# Side-chain swaps in a nanobody against a Devosia DUF6894 protein

The target was a DUF6894 domain-containing protein from Devosia: MRRFYFDIALNNEIKEDTEGVDLLDDGAARREAVLTIASIAAEAIPQDGPLNIAISVLDEREVQVFRARVTFDFDDSKKTRQAARLQRHKVE

The starting nanobody, numbered sequentially along its chain: QVQLVETGGGLVQPGGSLRLSCTASGFPVGLANVTWYRQAPGKQRELVAVIYSKSGDTNYTDSVRGRFTISRDNTKNMVYLQMNSLKPEDTAVYYCNVELYDSWGQGTQVTVSS

In silico complex, binder last:
Amino acid sequence: MRRFYFDIALNNEIKEDTEGVDLLDDGAARREAVLTIASIAAEAIPQDGPLNIAISVLDEREVQVFRARVTFDFDDSKKTRQAARLQRHKVE
Amino acid sequence: QVQLVETGGGLVQPGGSLRLSCTASGFPVGLANVTWYRQAPGKQRELVAVIYSKSGDTNYTDSVRGRFTISRDNTKNMVYLQMNSLKPEDTAVYYCNVELYDSWGQGTQVTVSS
Repeated sequence: MRRFYFDIALNNEIKEDTEGVDLLDDGAARREAVLTIASIAAEAIPQDGPLNIAISVLDEREVQVFRARVTFDFDDSKKTRQAARLQRHKVE
Repeated sequence: QVQLVETGGGLVQPGGSLRLSCTASGFPVGLANVTWYRQAPGKQRELVAVIYSKSGDTNYTDSVRGRFTISRDNTKNMVYLQMNSLKPEDTAVYYCNVELYDSWGQGTQVTVSS
């Protein structure tokens, strides 16, 4: 069992993990980081604008042992359709 | 946006000193590990010094230990590299890096020459 810290950035906002979690090894920490960033990405939808998510896994010496990043630069068709309809129907 | 800008490079004689600055914008610099790297022409980029966000502890590559000091000023959102007893081998472009974002500055040239 080793202690790992999971620091997360959502765009420019950093959530520092000050408690940590005990996991079997670096492989377990890597799997947990991948699941965590996927979950964050899923919960961030829908959002306006670009989405940049980073996770840094630190060991008990604060050495980064793993980093993952998810970026979305997407066209939200529902919001784009609403904006286009609003512009066409603003002349009332 | 997250940005890093290095300043303070220049030409200095062997035995001289320089202080490099890394100005961070878009995030609080104290919340992420910050690392100085350097790259000499034709060589791979190498780690020079790191300051750890949680403890404030520092670490250095062996070739600079005792000569270089990394420090942080959270009120100015800056990280510094004080370089003393400079040698020609220290000639390189110096970069700061924020590990969490894997964000880099453009670098600042340090030249140590007689």

All structures and effects on binding here are a model's predictions, and none was measured.

1. The first mutant combined Gly26→Thr and Phe27→Trp in CDR1 with Tyr52→Phe in CDR2. Gly26 had grazed target Asn12, Phe27 had rested on target Ile14, and Tyr52 had lain against target Glu62. In the model, the combination seemed unfavorable to binding, and the starting design remained the running best. The mutant could not be placed reliably on the target, so there were no contacts to explain the loss.

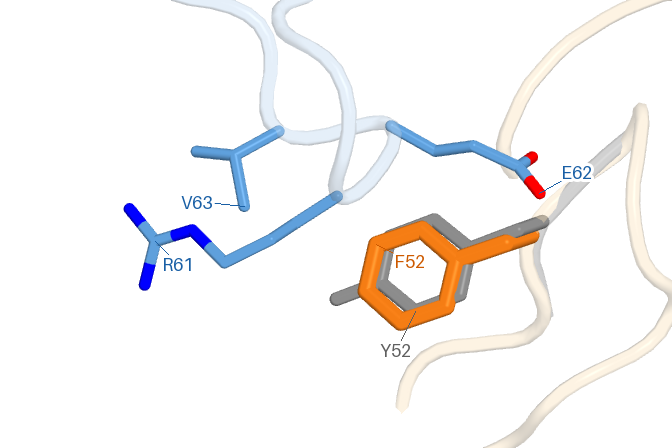
Tyr52→Phe beside target Arg61, Glu62 and Val63, with the old side chain gray, the new one orange and target residues blue. These views use one predicted model apiece and draw its polar contacts as dashes; the discussion ignores those that don't recur across predictions.

2. Next came Asn33→Leu in CDR1, Ser53→Gly in CDR2 and Tyr101→Phe in CDR3. Asn33 had hydrogen-bonded to the backbone of target Glu62, and Ser53 had brushed target Glu16 and Glu62. Tyr101 had covered target Ala9 and Ile14 and hydrogen-bonded to the Asn11 backbone. For this mutant, predicted binding was far lower. Its position on the target was uncertain. Leucine cannot make asparagine's side-chain hydrogen bond, which may have mattered, but no swap was isolated.

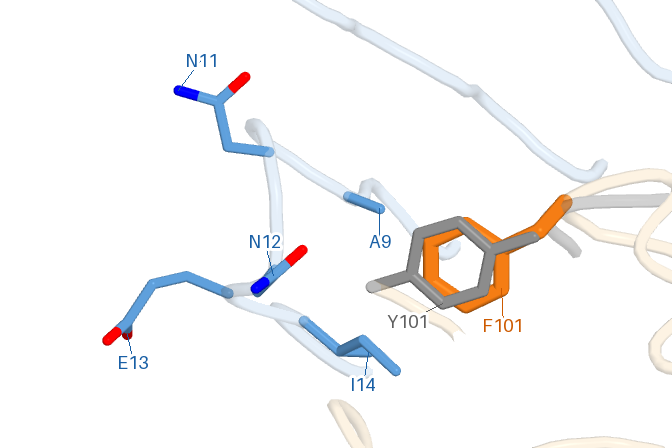
Tyr101→Phe, laid onto the earlier design's pose, near target Ala9, Asn11, Asn12 and Ile14.

3. Consider Tyr101→Phe again, now with Leu31→Lys in CDR1, where the leucine had leaned on target Ile14. The pair was predicted to help binding and became the running best. Lys31 kept Ile14 and also reached target Glu16. Phe101 gave up the Asn11 hydrogen bond but lay against target Ala9, Asn12 and Ile14, with its backbone bonded to Arg67. A plain ring probably suited this largely nonpolar patch, and a lysine the acidic surface beside it, though the credit could not be divided.

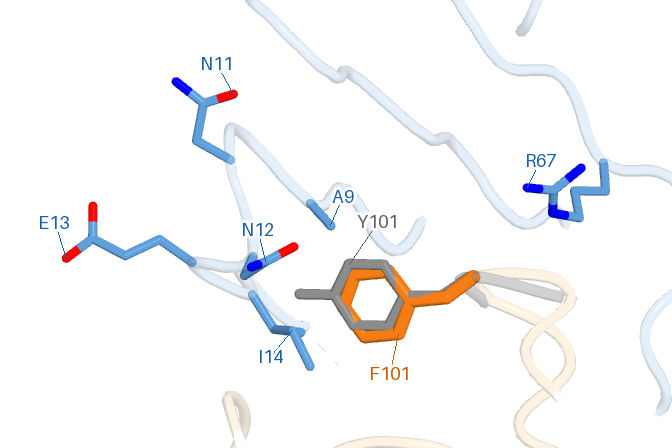
Tyr101→Phe among target Ala9, Asn11, Asn12, Ile14 and Arg67.

4. Lys54→Arg in CDR2 was paired with Glu99→Pro in CDR3. Lys54 had formed salt bridges with target Asp7 and Glu16, touched Tyr5, and hydrogen-bonded to Asp17 and Glu62. Glu99 had lain against target Gln64, its backbone bonded to Arg67. Applied to the running best, the swaps disfavored binding in the model. Arg54 kept the Asp7 bridge but lost Glu16 and Tyr5, Pro99 lost Gln64, and binder Leu100 left target Ser56. The charge was conserved, so fit was the likelier problem.

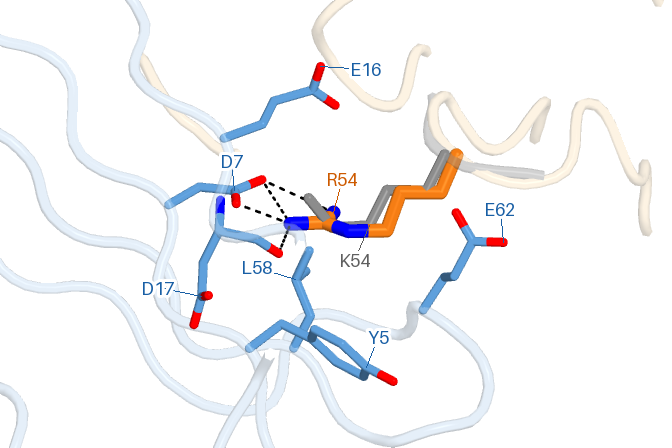
Lys54→Arg with target Tyr5, Asp7, Glu16, Asp17 and Glu62.

5. Tyr52→Gly, on its own, removed the ring that had lain against target Glu62. According to the structural model, it decreased binding. Gly52 hardly reached Glu62, and binder Lys31 lost target Glu16. New hydrogen bonds from binder Asn59 to the target Arg61 backbone and from binder Glu99 to target Gln64 apparently did not repay the lost packing.

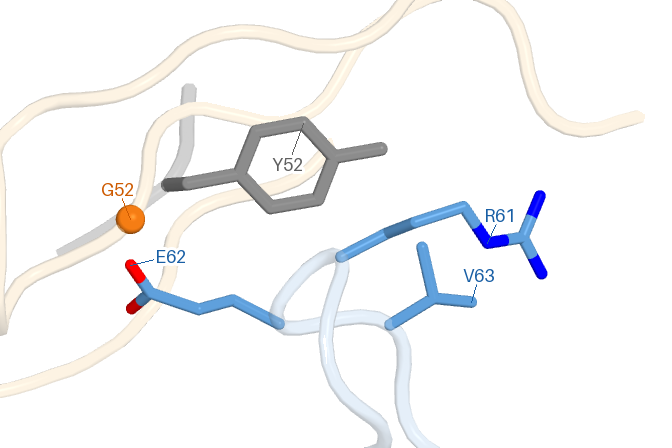
Tyr52→Gly beside target Arg61, Glu62 and Val63.

6. Phe27→Pro changed a CDR1 contact with target Ile14, and Asp102→Glu lengthened the CDR3 residue lying against target Arg67. With both in place, the binder was predicted to underperform the running best. Pro27 touched target Asn12 and Ile14, and Glu102 made a salt bridge with Arg67. However, binder Val2 and Phe101 lost Asn12, and binder Ser53 lost a hydrogen bond to target Glu16. Those losses may have outweighed the new charge pair.

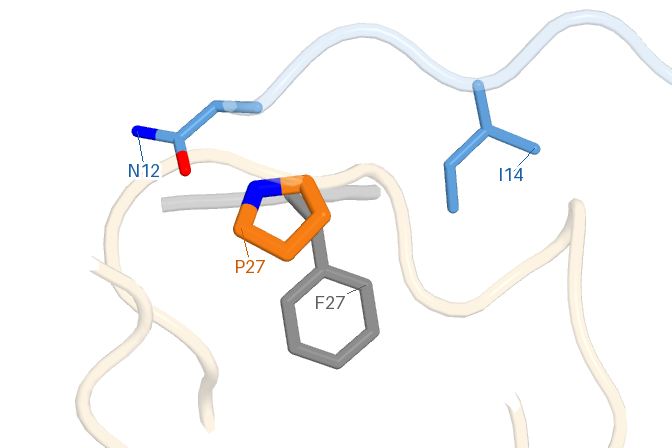
Phe27→Pro next to target Asn12 and Ile14.

7. Ser55→His replaced a CDR2 serine that had hydrogen-bonded to target Glu62 through both backbone and side chain. In the running best, this swap seemed strongly unfavorable to predicted binding. His55 only skimmed Glu62, while binder Lys31 lost target Glu16 and binder Leu100 lost target Ser56. The ring was probably too bulky to sit where the small hydroxyl had.

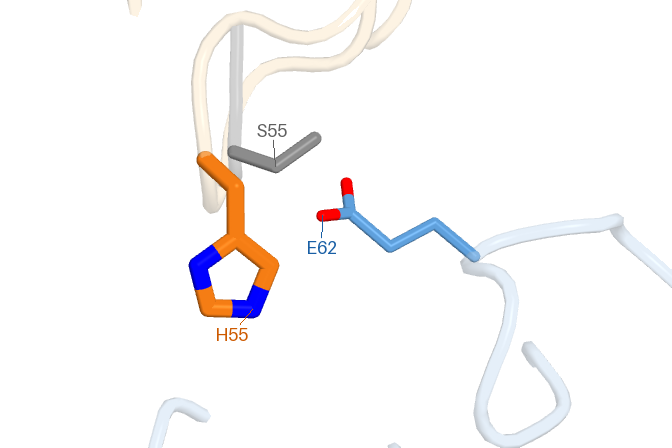
Ser55→His beside target Glu62.

8. This mutant brought Tyr52→Gly, Lys54→Arg and Glu99→Pro together. The tyrosine had lain on target Glu62, the lysine had bridged target Asp7 and Glu16, and the glutamate had touched target Gln64 and Arg67. For the three together, predicted binding was higher, and all were carried forward. Arg54 now bridged target Asp7 and Glu62, lay against Tyr5 and Thr18, and hydrogen-bonded to Glu16 and Asp17. Pro99 kept Gln64 and the backbone bond to Arg67. Binder Asn33 and Val50 gained contacts with Glu62, and Asn33 also met target Leu58. These same swaps had fared worse when split between mutants 4 and 5, so they depended on one another. Removing the tyrosine plausibly let Glu62 settle against the arginine and its neighbors.

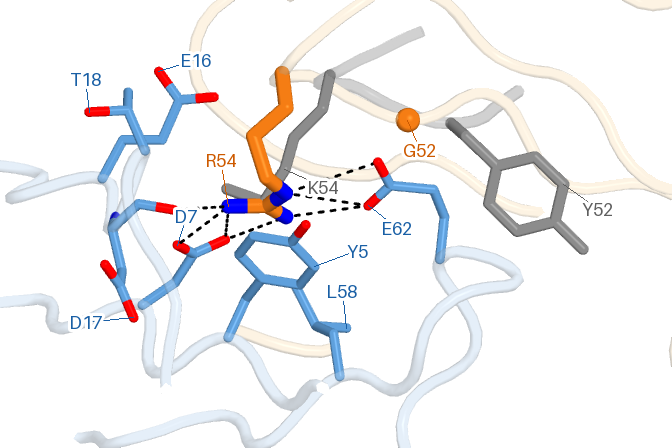
Lys54→Arg and Tyr52→Gly with target Tyr5, Asp7, Glu16, Asp17, Thr18 and Glu62.

9. Take next Asn33→Arg, Val50→Tyr and Asp102→Gln. Asn33 had hydrogen-bonded to target Glu62 and touched Leu58, Val50 in CDR2 had rested against Glu62, and Asp102 had sat by target Arg67. The set was predicted to hurt binding badly, and no dependable arrangement of the complex emerged. The larger side chains may have crowded Glu62 despite the arginine's favorable charge, but the charge opposite Arg67 was removed at the same time.

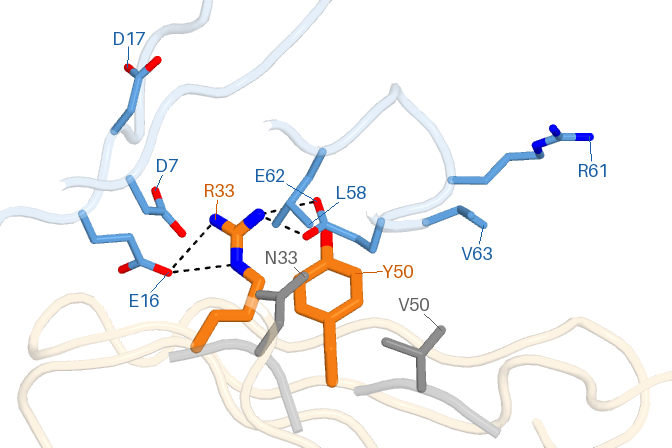
Asn33→Arg and Val50→Tyr near target Leu58, Arg61, Glu62 and Val63.

10. Gly30→Ser altered a CDR1 position that had made no consistent contact with the target. The swap was about neutral for predicted binding and was not kept. The serine stayed clear of the target too, presumably leaving its hydroxyl nothing to contribute.

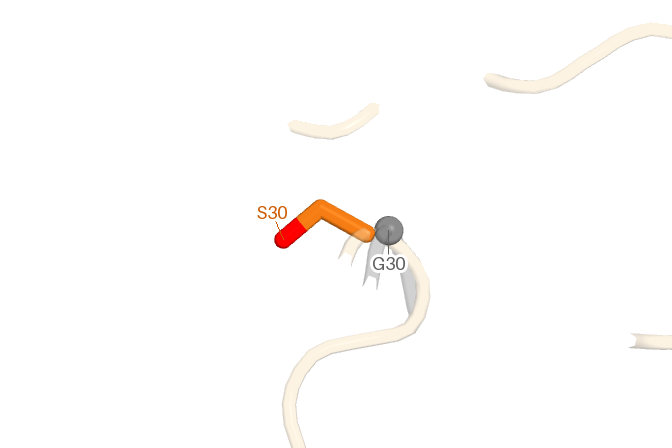
Gly30→Ser, with no target residue near enough to be drawn.

11. Pro99→Ile and Phe101→Pro both fell in CDR3. Pro99 had met target Gln64 and Arg67, and Phe101 had covered target Ala9, Asn12 and Ile14. According to the model, the pair greatly decreased binding. The binder could not be positioned with any certainty. Shifting the proline along the loop probably changed its shape, and the aromatic cover was gone as well.

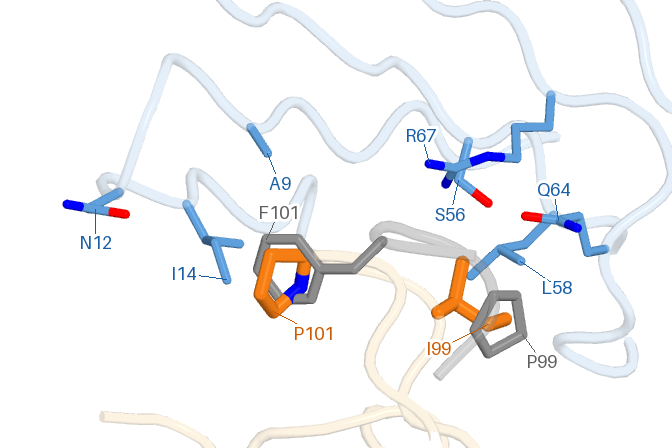
Pro99→Ile and Phe101→Pro near target Ala9, Asn12, Ile14, Gln64 and Arg67.

12. Lys31→Leu and Arg54→Lys restored starting residues, alongside Ala32→Val in CDR1. Lys31 had rested on target Ile14, Ala32 had grazed it, and Arg54 had bridged target Asp7 and Glu62. With these in place, the binder was predicted to fall far short of the running best. Leu31 and Val32 both touched Ile14, but Lys54 bridged Asp7 and Glu16 instead. Binder Val50 lost Glu62, and binder Asn33 lost its bond to that side chain. The looser hold on Glu62 was a plausible cause, though not an isolated one.

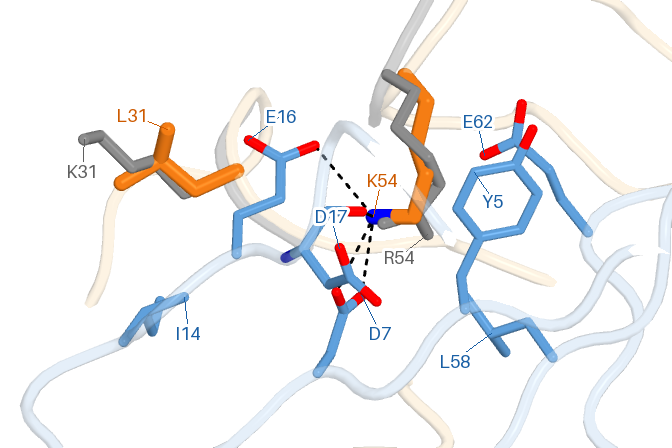
Arg54→Lys and Lys31→Leu with target Asp7, Ile14, Glu16 and Glu62.

13. Lys31→Leu was then combined with Pro99→Glu, changing a contact with target Ile14 and the residue that had met target Gln64 and Arg67. This seemed very unfavorable to binding in the model, which found no trustworthy placement. Both residues had been accommodated in the starting design, so the rearranged interface may have come to rely on the lysine, the proline or both.

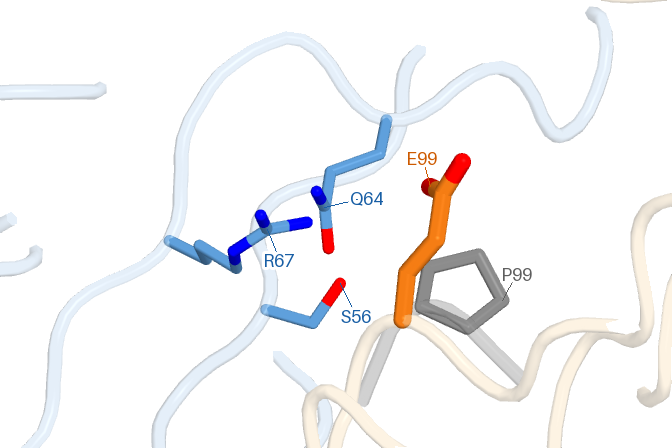
Pro99→Glu near target Ser56, Gln64 and Arg67.

14. Ser53→His was tried with Pro99→Ile. Ser53 had hydrogen-bonded to target Glu16, and Pro99 had touched target Gln64, its backbone bonded to Arg67. For this pair, predicted binding was much lower. His53 bonded to target Asp7 as well as Glu16, and binder Asp102 gained a salt bridge to Arg67. Yet Ile99 lost the backbone bond, binder Asn33 left target Leu58, and binder Val50 left target Glu62. The added polar contacts seemed to come at the expense of close fit.

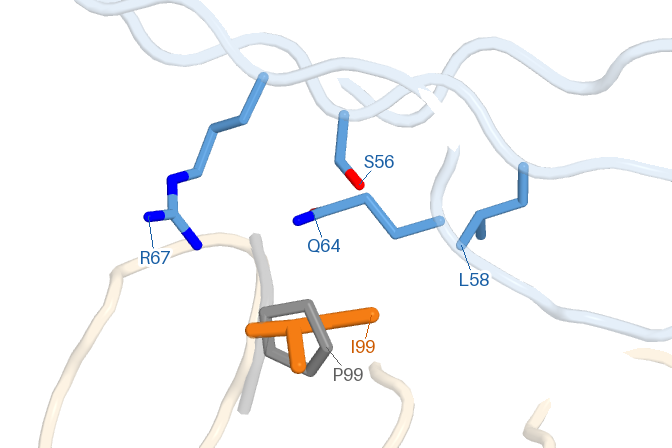
Pro99→Ile beside target Ser56, Leu58, Gln64 and Arg67.

15. Now consider Arg54→Tyr alone. The arginine had bridged target Asp7 and Glu62, hydrogen-bonded to Glu16 and Asp17, and lain against Tyr5 and Thr18. The swap was predicted to hurt binding severely. Tyr54 still touched Tyr5, Thr18 and Glu62, but the salt bridges and hydrogen bonds were gone. This acidic site evidently needed a positive charge and hydrogen-bond donors more than it needed filling.

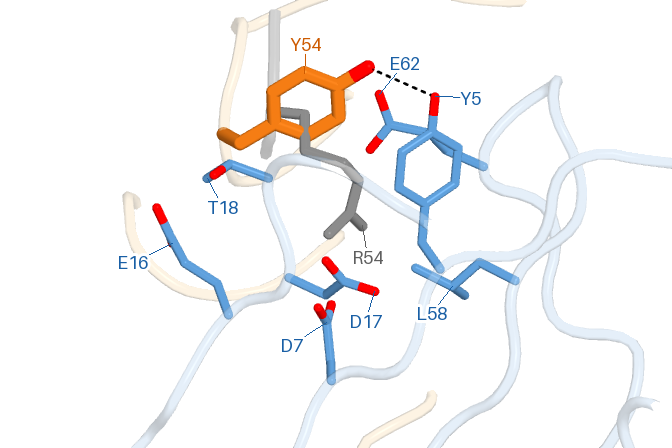
Arg54→Tyr among target Tyr5, Asp7, Glu16, Asp17, Thr18 and Glu62.

16. Ser53→Thr added a methyl group to the serine that had hydrogen-bonded to target Glu16. Applied to the running best, it favored binding in the model and was kept. Thr53 lost that bond and only brushed target Asp7, Glu16 and Glu62, while binder Arg54 and Asp57 gained packing against Glu62. The threonine's own contacts did not explain the gain; its branched side chain may have steadied CDR2.

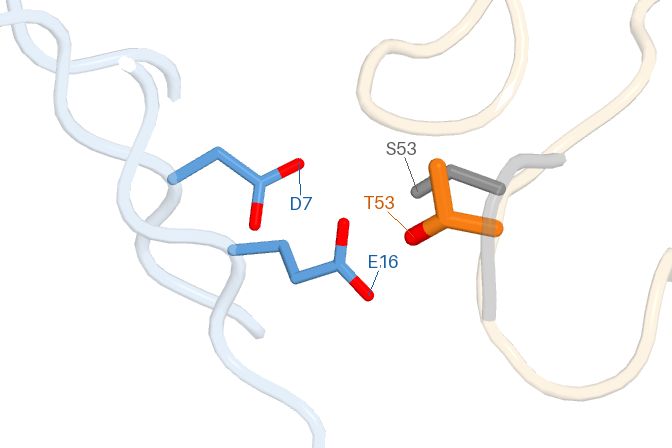
Ser53→Thr near target Asp7 and Glu16.

17. Asn33→Phe, Val50→Lys and Leu100→Met came together. Asn33 and Val50 had both met target Glu62. Leu100 in CDR3 had nestled among target Asp7, Ile8, Ala9, Ile14, Ala54, Ile55 and Ser56, its backbone bonded to Arg67. According to the model, the set sharply decreased binding, and the binder's placement was unresolved. Lost hydrogen bonds, crowding at Glu62 or a poorer fit of the methionine could each have contributed.

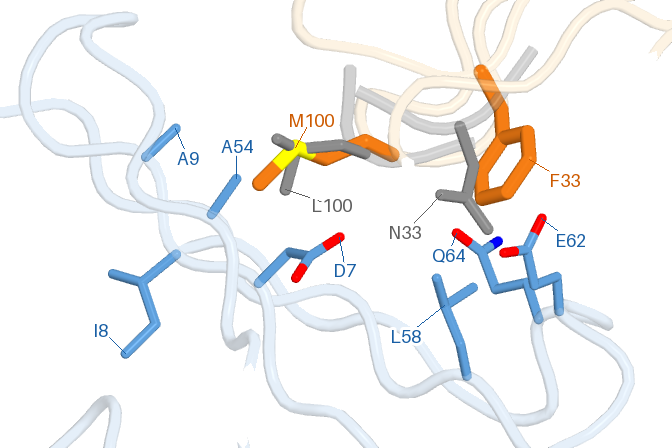
Leu100→Met and Asn33→Phe near target Asp7, Ile8, Ala9, Ala54, Leu58 and Glu62.

18. Lys31→Ile, Ala32→Gly and Leu100→Ile changed residues around target Ile14. Lys31 had rested on it, Ala32 had grazed it, and Leu100 had sat between it and target Ala54, Ile55 and Ser56. With these in place, the binder was predicted to underperform the running best. Ile31 scarcely reached Ile14, Gly32 made no lasting contact, and Ile100 lost Ala54 and Ile55. Thinner packing across the target's strands was the likely cost.

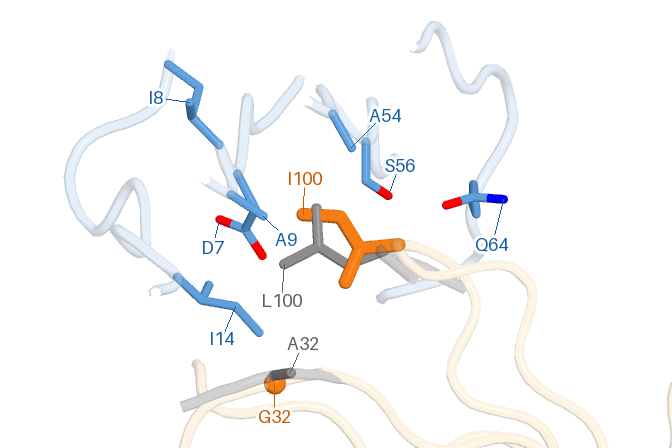
Leu100→Ile and Ala32→Gly with target Ala9, Ile14, Ala54 and Ser56.

19. Arg54→Lys was paired with Pro99→Glu. Arg54 had bridged target Asp7 and Glu62, and Pro99 had touched target Gln64, its backbone bonded to Arg67. The pair seemed strongly unfavorable to predicted binding. Lys54 kept the Asp7 bridge but not the one to Glu62, and Glu99 hydrogen-bonded to Gln64 but lost Arg67. As in mutant 5, Gly52 fared poorly with this lysine and glutamate, supporting the idea that the swaps of mutant 8 worked as a set.

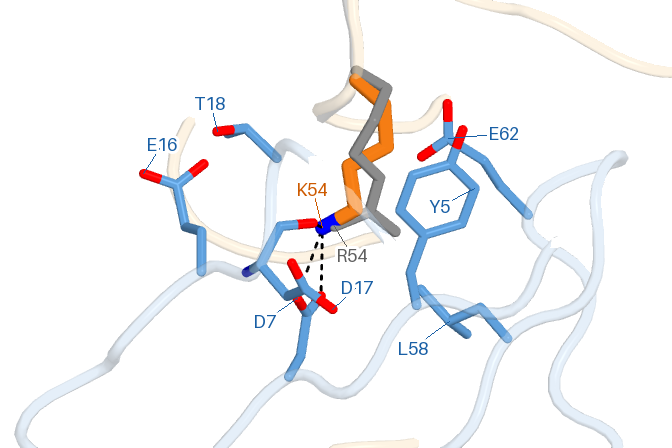
Arg54→Lys with target Tyr5, Asp7, Glu16, Asp17 and Glu62.

The best design overall was mutant 16, carrying Leu31→Lys, Tyr52→Gly, Ser53→Thr, Lys54→Arg, Glu99→Pro and Tyr101→Phe. Its interface was modelled with confidence, and it was predicted to bind far better than the starting nanobody.

Its sequence: QVQLVETGGGLVQPGGSLRLSCTASGFPVGKANVTWYRQAPGKQRELVAVIGTRSGDTNYTDSVRGRFTISRDNTKNMVYLQMNSLKPEDTAVYYCNVPLFDSWGQGTQVTVSS

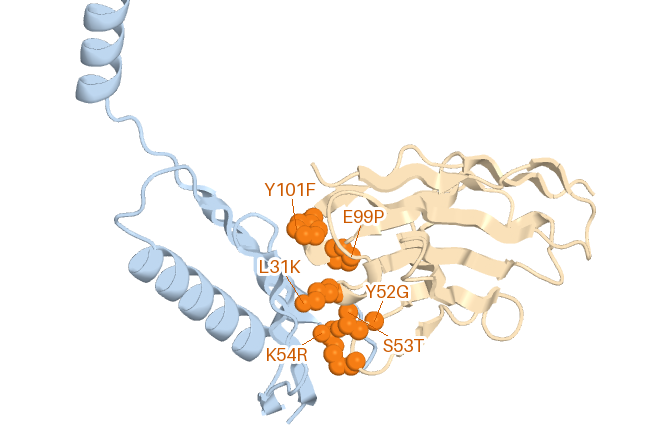
The whole final complex, with the target pale blue, the binder pale orange and the side chains that differ from the start as orange spheres.

On the target's acidic patch, the predictions favored a long, positive side chain at binder position 54. Arginine bridging target Asp7 and Glu62 did best, but only in company with Gly52 and Pro99. Around Glu62 they favored compact binder residues: Asn33 to hydrogen-bond, Val50 to pack, and Thr53 and Ser55 in the loop.

On the target's strands, they favored nonpolar cover from binder Leu100 and Phe101 over target Ala9 and Ile14, with binder Phe27 and Lys31 also against Ile14. The backbone of binder Pro99 and Leu100 bonded to target Arg67, with binder Asp102 alongside.

The clearest things to avoid were tyrosine at binder position 54, histidine at 55, and removal of Tyr52 by itself. Mutants that enlarged residue 33 or 50, or replaced Pro99 or Leu100, also had weaker predicted binding, though always with other swaps present. An extra salt bridge or hydrogen bond was no assurance of a predicted gain when packing was lost elsewhere.